The target was an anti-sigma factor antagonist from Streptosporangiaceae.

Target sequence (residues cited without a prefix): MRVIHRGHCSVLEVGGHLDFITAPTLTDHIDTLWEPSAGPRLVLELSQLTFYDSTALGVLAHTLQRVQATPTSRLLLAGVPDGLRHLLERTGLLAHFGLRDSTEQAVADLLSA

Starting antibody Fv (heavy chain H:, light chain L:, each numbered sequentially): VH: QVQLVQSGAEVKKPGSSVKVSCKASGGSMLDYVYHWVRQAPGQGLEWMGEINLEVGFTDYNQRFKGRVTITADESTSTAYMELSSLRSEDTAVYYCARRNTKVTDSVIDIWGQGTLVTVSS VL: DIVMTQTPLSLSVTPGQPASISCRSSQSLLSGDGKNALHWYLQKPGQSPQLLIYEASNRFSGVPDRFSGSGSGTDFTLKISRVEAEDVGVYYCMQDTSAPITFGQGTKLEIK

This is the structural model for those sequences.
Amino acid sequence: MRVIHRGHCSVLEVGGHLDFITAPTLTDHIDTLWEPSAGPRLVLELSQLTFYDSTALGVLAHTLQRVQATPTSRLLLAGVPDGLRHLLERTGLLAHFGLRDSTEQAVADLLSA
Amino acid sequence: QVQLVQSGAEVKKPGSSVKVSCKASGGSMLDYVYHWVRQAPGQGLEWMGEINLEVGFTDYNQRFKGRVTITADESTSTAYMELSSLRSEDTAVYYCARRNTKVTDSVIDIWGQGTLVTVSS
Amino acid sequence: DIVMTQTPLSLSVTPGQPASISCRSSQSLLSGDGKNALHWYLQKPGQSPQLLIYEASNRFSGVPDRFSGSGSGTDFTLKISRVEAEDVGVYYCMQDTSAPITFGQGTKLEIK
Repeated sequence: MRVIHRGHCSVLEVGGHLDFITAPTLTDHIDTLWEPSAGPRLVLELSQLTFYDSTALGVLAHTLQRVQATPTSRLLLAGVPDGLRHLLERTGLLAHFGLRDSTEQAVADLLSA
Repeated sequence: QVQLVQSGAEVKKPGSSVKVSCKASGGSMLDYVYHWVRQAPGQGLEWMGEINLEVGFTDYNQRFKGRVTITADESTSTAYMELSSLRSEDTAVYYCARRNTKVTDSVIDIWGQGTLVTVSS
Repeated sequence: DIVMTQTPLSLSVTPGQPASISCRSSQSLLSGDGKNALHWYLQKPGQSPQLLIYEASNRFSGVPDRFSGSGSGTDFTLKISRVEAEDVGVYYCMQDTSAPITFGQGTKLEIK
């Protein structure tokens, strides 16, 4: 997992597995992005994920709820693998996320808003 | 076989709260997303919010501005919707509905019978 | 919010004749996998809504084959090839591509 700062945006690249074992590391990286009175403009770059399960959905849902609770924060998902997109759609979560095909599109949209 | 059975009709005064229950027969609540939809007399359908117990997610239509709270109790297979600070325009039939998250053709396909809530002074 | 607009809002049909209901969305309902998150419901008098068509064109289990759905993107149509007395009620289109979930205003179908 790697954090890249692009102006006022944070890009968090997540690769390999997102499951019970790796989810705490992702949560810890995300937690460092919240300040006491403001949330981040965050892109989760997911194109390198090779495994994801219900724990992955839980982390995504929790992150979304934190963003929704913080008026200045935004969350976009970039490069969502087809399997994860189908899982998000079937569980009804997809309707709550903003998706972009690439990190570049996601960052551009966050910086122009 | 699978049914959503809602609590009975209620008459409420303005400013009070109402909590409607929705009990599922059979199956695990963790396999479904539960939705609440209301219909004022002679009017269309309005989505209020949803709960996904498996992933710990709730969301609400901002039109209700925090007056709605959706919860569920997996041990009793019951979903709840609470609407506070009631107004006369909240007079409606309130429906629970659900979608199965473990099938490929996931869509809201099962609805409760509806609960009439009347708000009058 | 995605606005769903149905036309007509009311329809009076002689039994055995066809009926057609249009639904237009303010944004595309087409997902990246080619599916449209547009669904049709019938609410018969005094009853809860029931699913007829999901993902624009798929008939739900137990729905008669005289019902068909078509369209993509922002324009969708529900057709009843031969209206029967049991088809009376209010028809709603619904989108679940983006929260909040929104419905069309409804089309009331009556037999004349």

All structures and effects were computed, not measured, with each outcome drawn from a comparison of predicted interfaces.

## Design 1

H:E50T+L:A99W was predicted to be very harmful relative to the starting Fv, the initial reference. H:E50 in CDR-H2 had hydrogen-bonded to target H96, while L:A99 in CDR-L3 had rested against that histidine and shared a backbone hydrogen bond with target A95. The mutant could not be placed reliably. Threonine may have been too short to reach the histidine, or tryptophan too bulky to fit beside it.

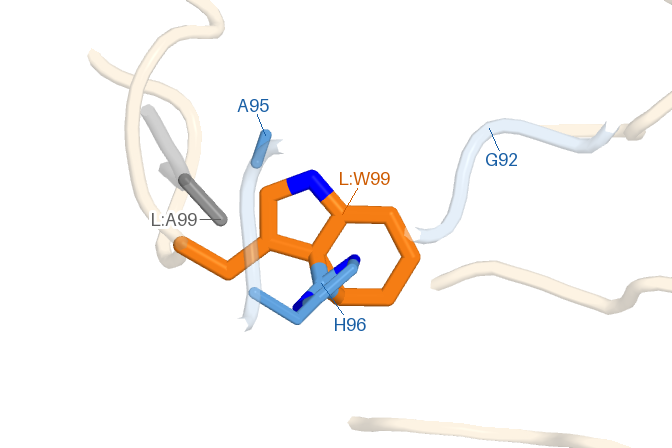
L:A99W beside target G92, A95 and H96, with the old side chain in gray, the new one in orange and target residues in blue. These views use one predicted model apiece and draw its polar contacts as dashes; only those that persist from model to model count as bonds in the text.

## Design 2

By the model, H:S106R+L:D33N+L:D96G made the Fv far less likely to bind. In the reference, H:S106 in CDR-H3 hydrogen-bonded to the backbone of target R90, L:D33 lay near the similarly charged target E89, and L:D96 grazed target A95. No dependable complex emerged. Any relief from neutralizing L:D33 was apparently outweighed, perhaps by putting an arginine beside R90 or loosening CDR-L3 with glycine.

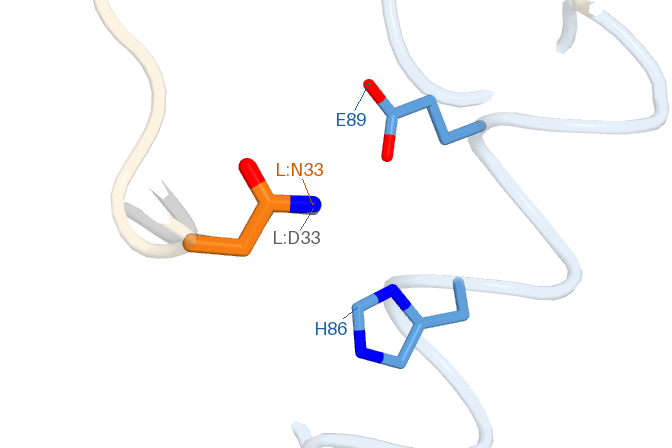
L:D33N overlaid on the reference pose, near target H86 and E89.

## Design 3

The prediction for H:G56M+H:F57M+L:S98G was strongly harmful. The ring of H:F57 in CDR-H2 had nestled among target A61, L64, Q65, L93 and H96, whereas the other mutated residues had only brushed the target. The new binding geometry was uncertain. A flexible methionine may have filled this largely nonpolar, helical patch less well than a ring, though that mutation was not tested alone.

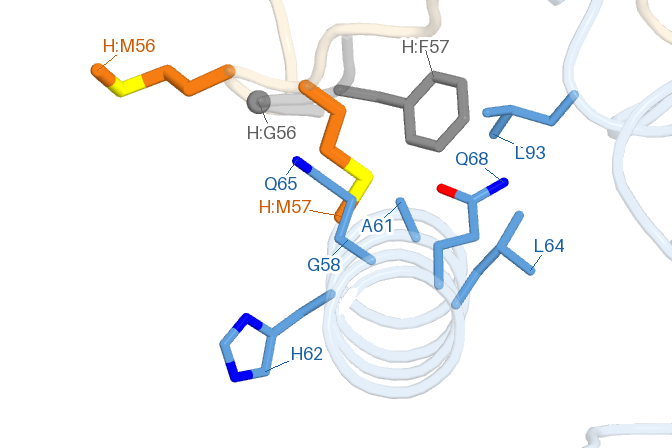
H:G56M+H:F57M overlaid on the reference pose, with target G58, A61, H62, L64, Q65, Q68 and L93.

## Design 4

With H:S106E+L:S98V+L:A99L, modelled binding became much less likely. H:S106 had lain against target R90 and L:A99 against target H96, and the model found no convincing arrangement for their replacements. Glutamate might seem a natural partner for R90, but the serine had bonded to its backbone. As in designs 1 and 2, larger side chains may have crowded sites suited to small ones.

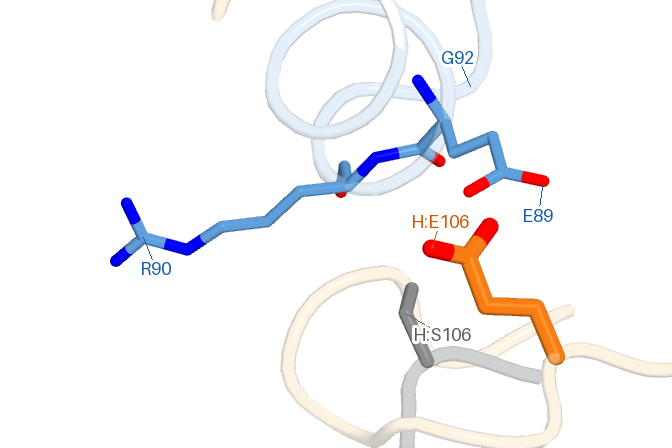
H:S106E with target E89, R90 and G92.

## Design 5

L:N36Y+L:S98Q was predicted to be harmless but no improvement, so the reference stayed. Neither asparagine nor tyrosine at L:36 in CDR-L1 touched the target consistently, and L:Q98 skimmed target A95 just as the serine had. Both positions seemed peripheral enough to accept larger side chains.

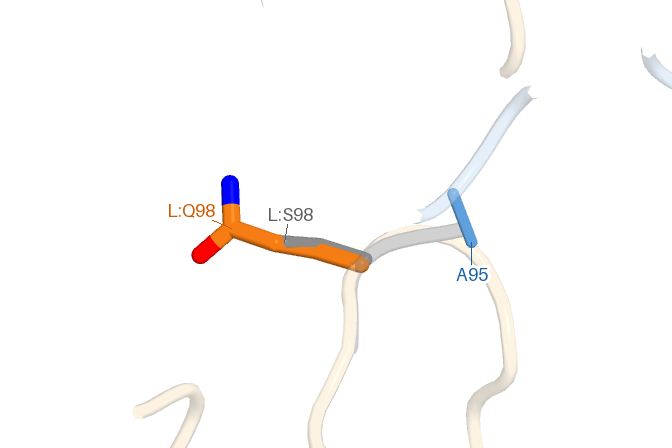
L:S98Q next to target A95.

## Design 6

H:T104D+L:T97Y was predicted to be helpful, and this design became the reference. At H:104 in CDR-H3, threonine had hardly reached target R90, but aspartate formed a salt bridge with it and a hydrogen bond to target H86. L:97 remained in marginal contact with target A95. A carboxylate facing arginine and histidine was the likelier source of the gain, although the mutations were not separated.

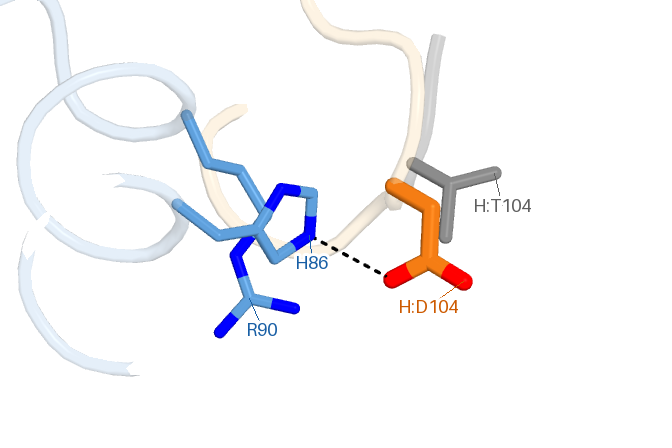
H:T104D with target H86 and R90.

## Design 7

An Fv carrying H:F57I+L:G32P was far less likely to bind than the new reference, by the model. H:F57 had covered the patch around target L64 and L93, and L:G32 in CDR-L1 had lightly touched target R85. No trustworthy pose was obtained. Together with design 3, this suggested that a hydrophobic side chain alone could not replace the ring, though proline may also have distorted CDR-L1.

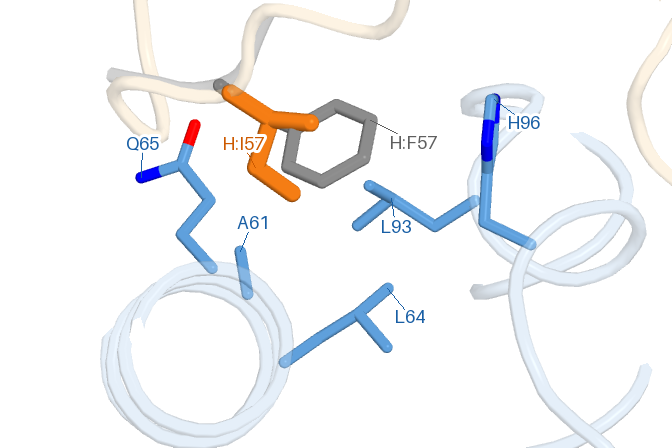
H:F57I overlaid on the reference pose, among target A61, L64, Q65, L93 and H96.

## Design 8

The model rated H:E50G+L:S98T as very harmful. Glycine removed the side chain that had pressed against and hydrogen-bonded to target H96, and the complex was no longer predicted with confidence. Because L:S98 only grazed target A95 and had tolerated glutamine, losing the glutamate was the more plausible cause, in keeping with design 1.

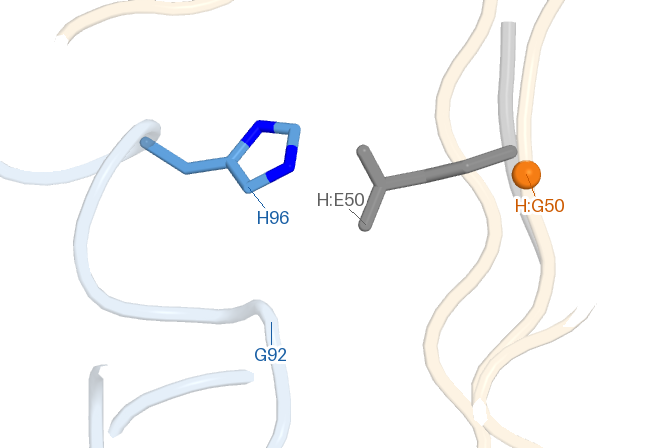
H:E50G near target G92 and H96.

## Design 9

H:G56A+H:V107A made binding more likely in the model, and both mutations were carried forward. In the reference, H:G56 had a backbone hydrogen bond to target Q65, which faded to a light touch with alanine. H:107 in CDR-H3 had no stable contact before or after.

Elsewhere, H:N52 gained a hydrogen bond to the backbone of target T91, H:V55 reached target A61, and H:R99 switched its hydrogen bond from the backbone of target E89 to that of R90. H:T101 and H:S106 lost their hydrogen bonds to R90. The loops may have settled differently, since the alanines' own contacts did not explain the gain.

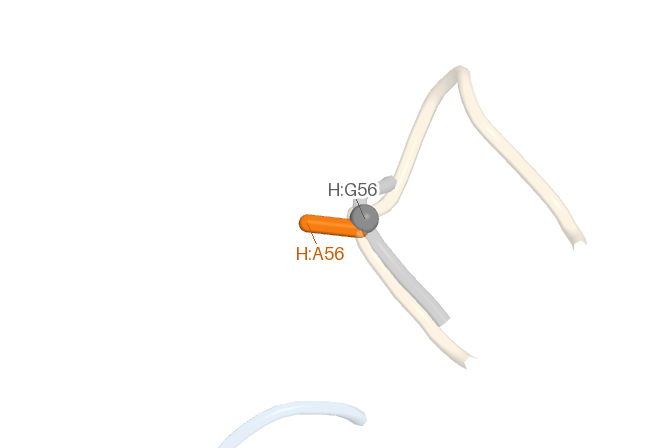
H:G56A, with no target residue close enough to be drawn.

## Design 10

H:R99N+L:D96N came out as highly harmful in the prediction. H:R99 in CDR-H3 had hydrogen-bonded to the backbone of target R90, whereas asparagine, probably too short, made no lasting contact. L:96 stayed at the fringe of target A95. In addition, L:E55 now lay near target E89, a pairing of negative charges that the loss of arginine may have aggravated.

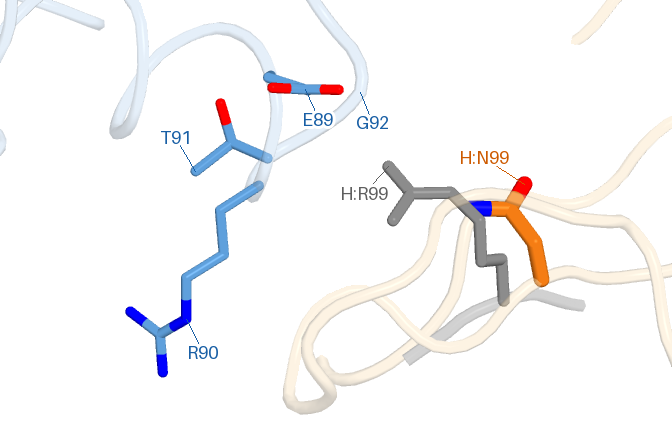
H:R99N with target E89, R90, T91 and G92.

## Design 11

By the model, H:T58R+L:S31T+L:S98R left the Fv about as likely to bind, and it was not kept. H:58 retained its hydrogen bond to target Q65, made through the binder's backbone. L:T31 packed against target E89 and L:R98 bonded to the backbone of target F97, while H:D59 lost a hydrogen bond to target Q68. These changes may have cancelled out or simply mattered little.

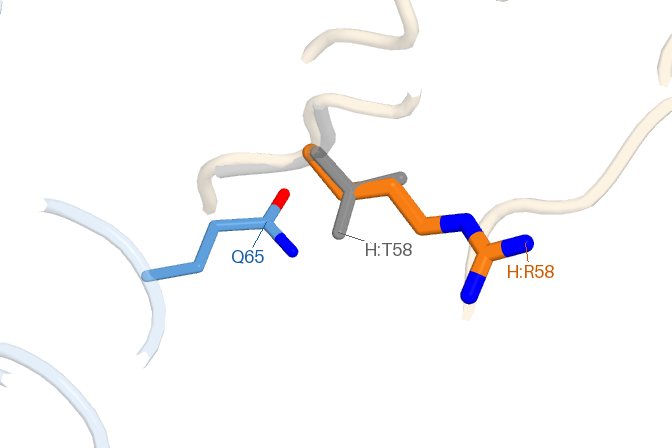
H:T58R beside target Q65.

## Design 12

H:R99Y+H:K102Q+L:G32K was computed to be helpful and took over as the reference. H:Y99 hydrogen-bonded to the backbone of target E89 as well as R90, and lay against R90. L:K32 leaned on target R85, which glycine had scarcely touched. H:102 gave up a faint contact with R90, and H:V55 gained contact with target G58. Tyrosine plausibly offered the reach that asparagine lacked plus a flat packing surface, but its share of the gain was not isolated.

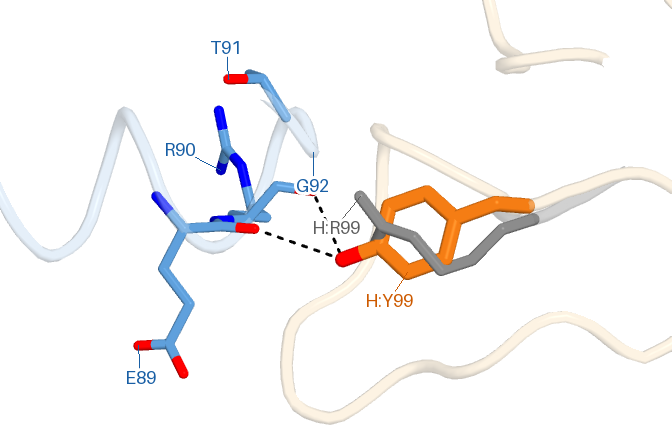
H:R99Y with target E89, R90, T91 and G92.

## Design 13

H:T58I+H:D104P lowered the modelled likelihood of binding. H:I58 preserved the backbone hydrogen bond to target Q65, as arginine had. H:P104, however, lost the aspartate's hydrogen bond to target H86 and had no consistent contact. The missing carboxylate, or proline's constraint on CDR-H3, probably accounted for the decline.

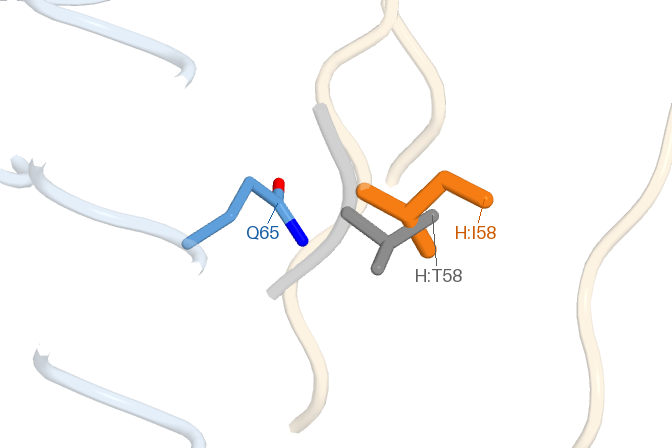
H:T58I beside target Q65.

## Design 14

H:D59G+H:D104L was predicted to be harmful. H:D59 in CDR-H2 had packed against and hydrogen-bonded to target H96, but glycine only brushed H96 and Q68. H:L104 lost the bond to target H86, and H:V55 slipped off target G58. New backbone hydrogen bonds from H:T58 and H:Y60 to target Q68 apparently could not make up for removing the aspartates.

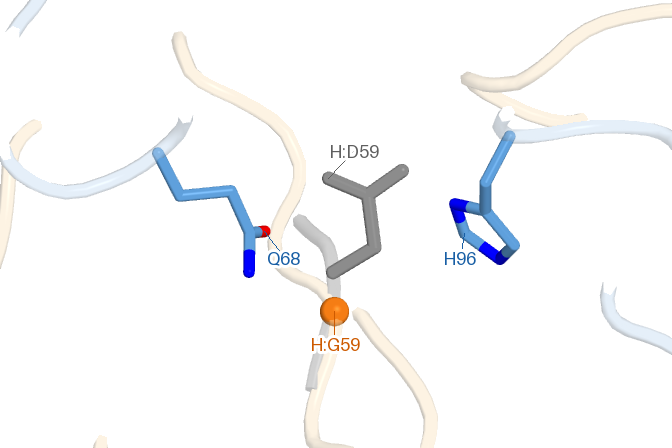
H:D59G near target Q68 and H96.

## Design 15

After H:D59I+H:N100P+L:S31G, the Fv was much less likely to bind, by the model. H:I59 packed against target L64, Q68 and H96 but lacked the aspartate's hydrogen bond, and H:W47 also met H96. H:100 and L:31 lost their slight contacts with target R90 and E89, respectively. H:Y99 no longer bonded to the R90 backbone, possibly because the adjacent proline reshaped the loop. Added nonpolar contact seemed a poor trade for these hydrogen bonds.

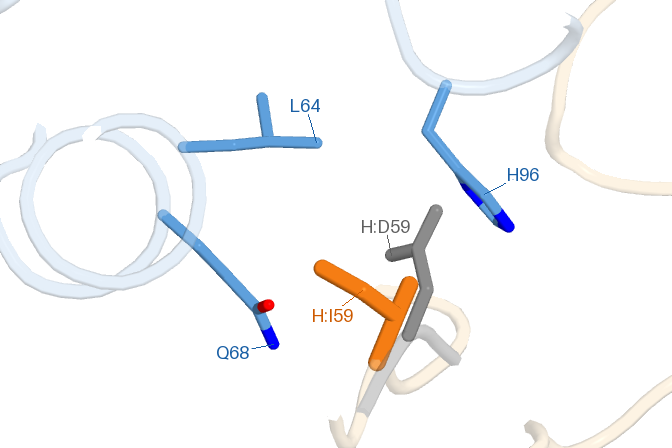
H:D59I with target L64, Q68 and H96.

## Overall best and target preferences

Design 12 was the best overall, and by the model it was far more likely to bind than the starting Fv. It carried H:G56A+H:R99Y+H:K102Q+H:T104D+H:V107A+L:G32K+L:T97Y.

Its sequence: VH: QVQLVQSGAEVKKPGSSVKVSCKASGGSMLDYVYHWVRQAPGQGLEWMGEINLEVAFTDYNQRFKGRVTITADESTSTAYMELSSLRSEDTAVYYCARYNTQVDDSAIDIWGQGTLVTVSS VL: DIVMTQTPLSLSVTPGQPASISCRSSQSLLSKDGKNALHWYLQKPGQSPQLLIYEASNRFSGVPDRFSGSGSGTDFTLKISRVEAEDVGVYYCMQDYSAPITFGQGTKLEIK

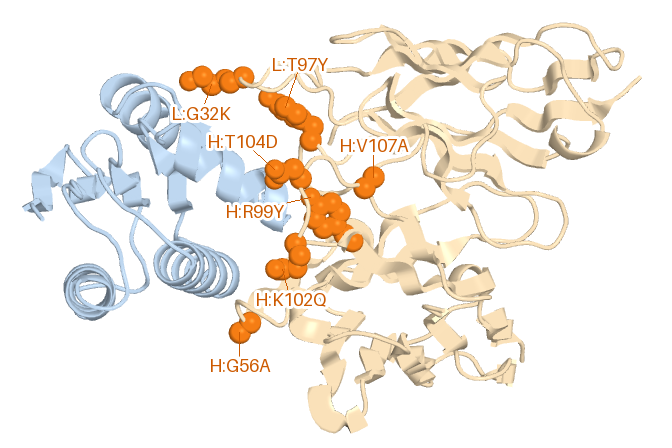
The whole final complex, with the target in pale blue, the binder in pale orange and side chains that differ from the start as orange spheres.

Because mutations were always combined, the preferences of single positions remained inferences. In CDR-H2, the predictions favored an aromatic H:F57 and a nonpolar H:V55 over the patch formed by target L57, A61, L64 and L93. Around target H96 they favored acidic hydrogen-bond partners at H:E50 and H:D59, with a small L:A99 whose backbone met target A95.

Along target R85 to T91, the preferred arrangement had tyrosine at H:99 reaching the backbone, aspartate at H:104 facing H86, and the polar H:N52 and H:T101 in support. L:K32 packed against target R85, and L:D33 formed a salt bridge with it despite remaining close to target E89.

L:36, L:98 and H:58 appeared tolerant of other side chains. The predictions disfavored designs that replaced the H:F57 ring, removed the acids at H:50, H:59 or H:104, put a short side chain at H:99, enlarged L:A99 or H:S106, or introduced proline into the contacting loops.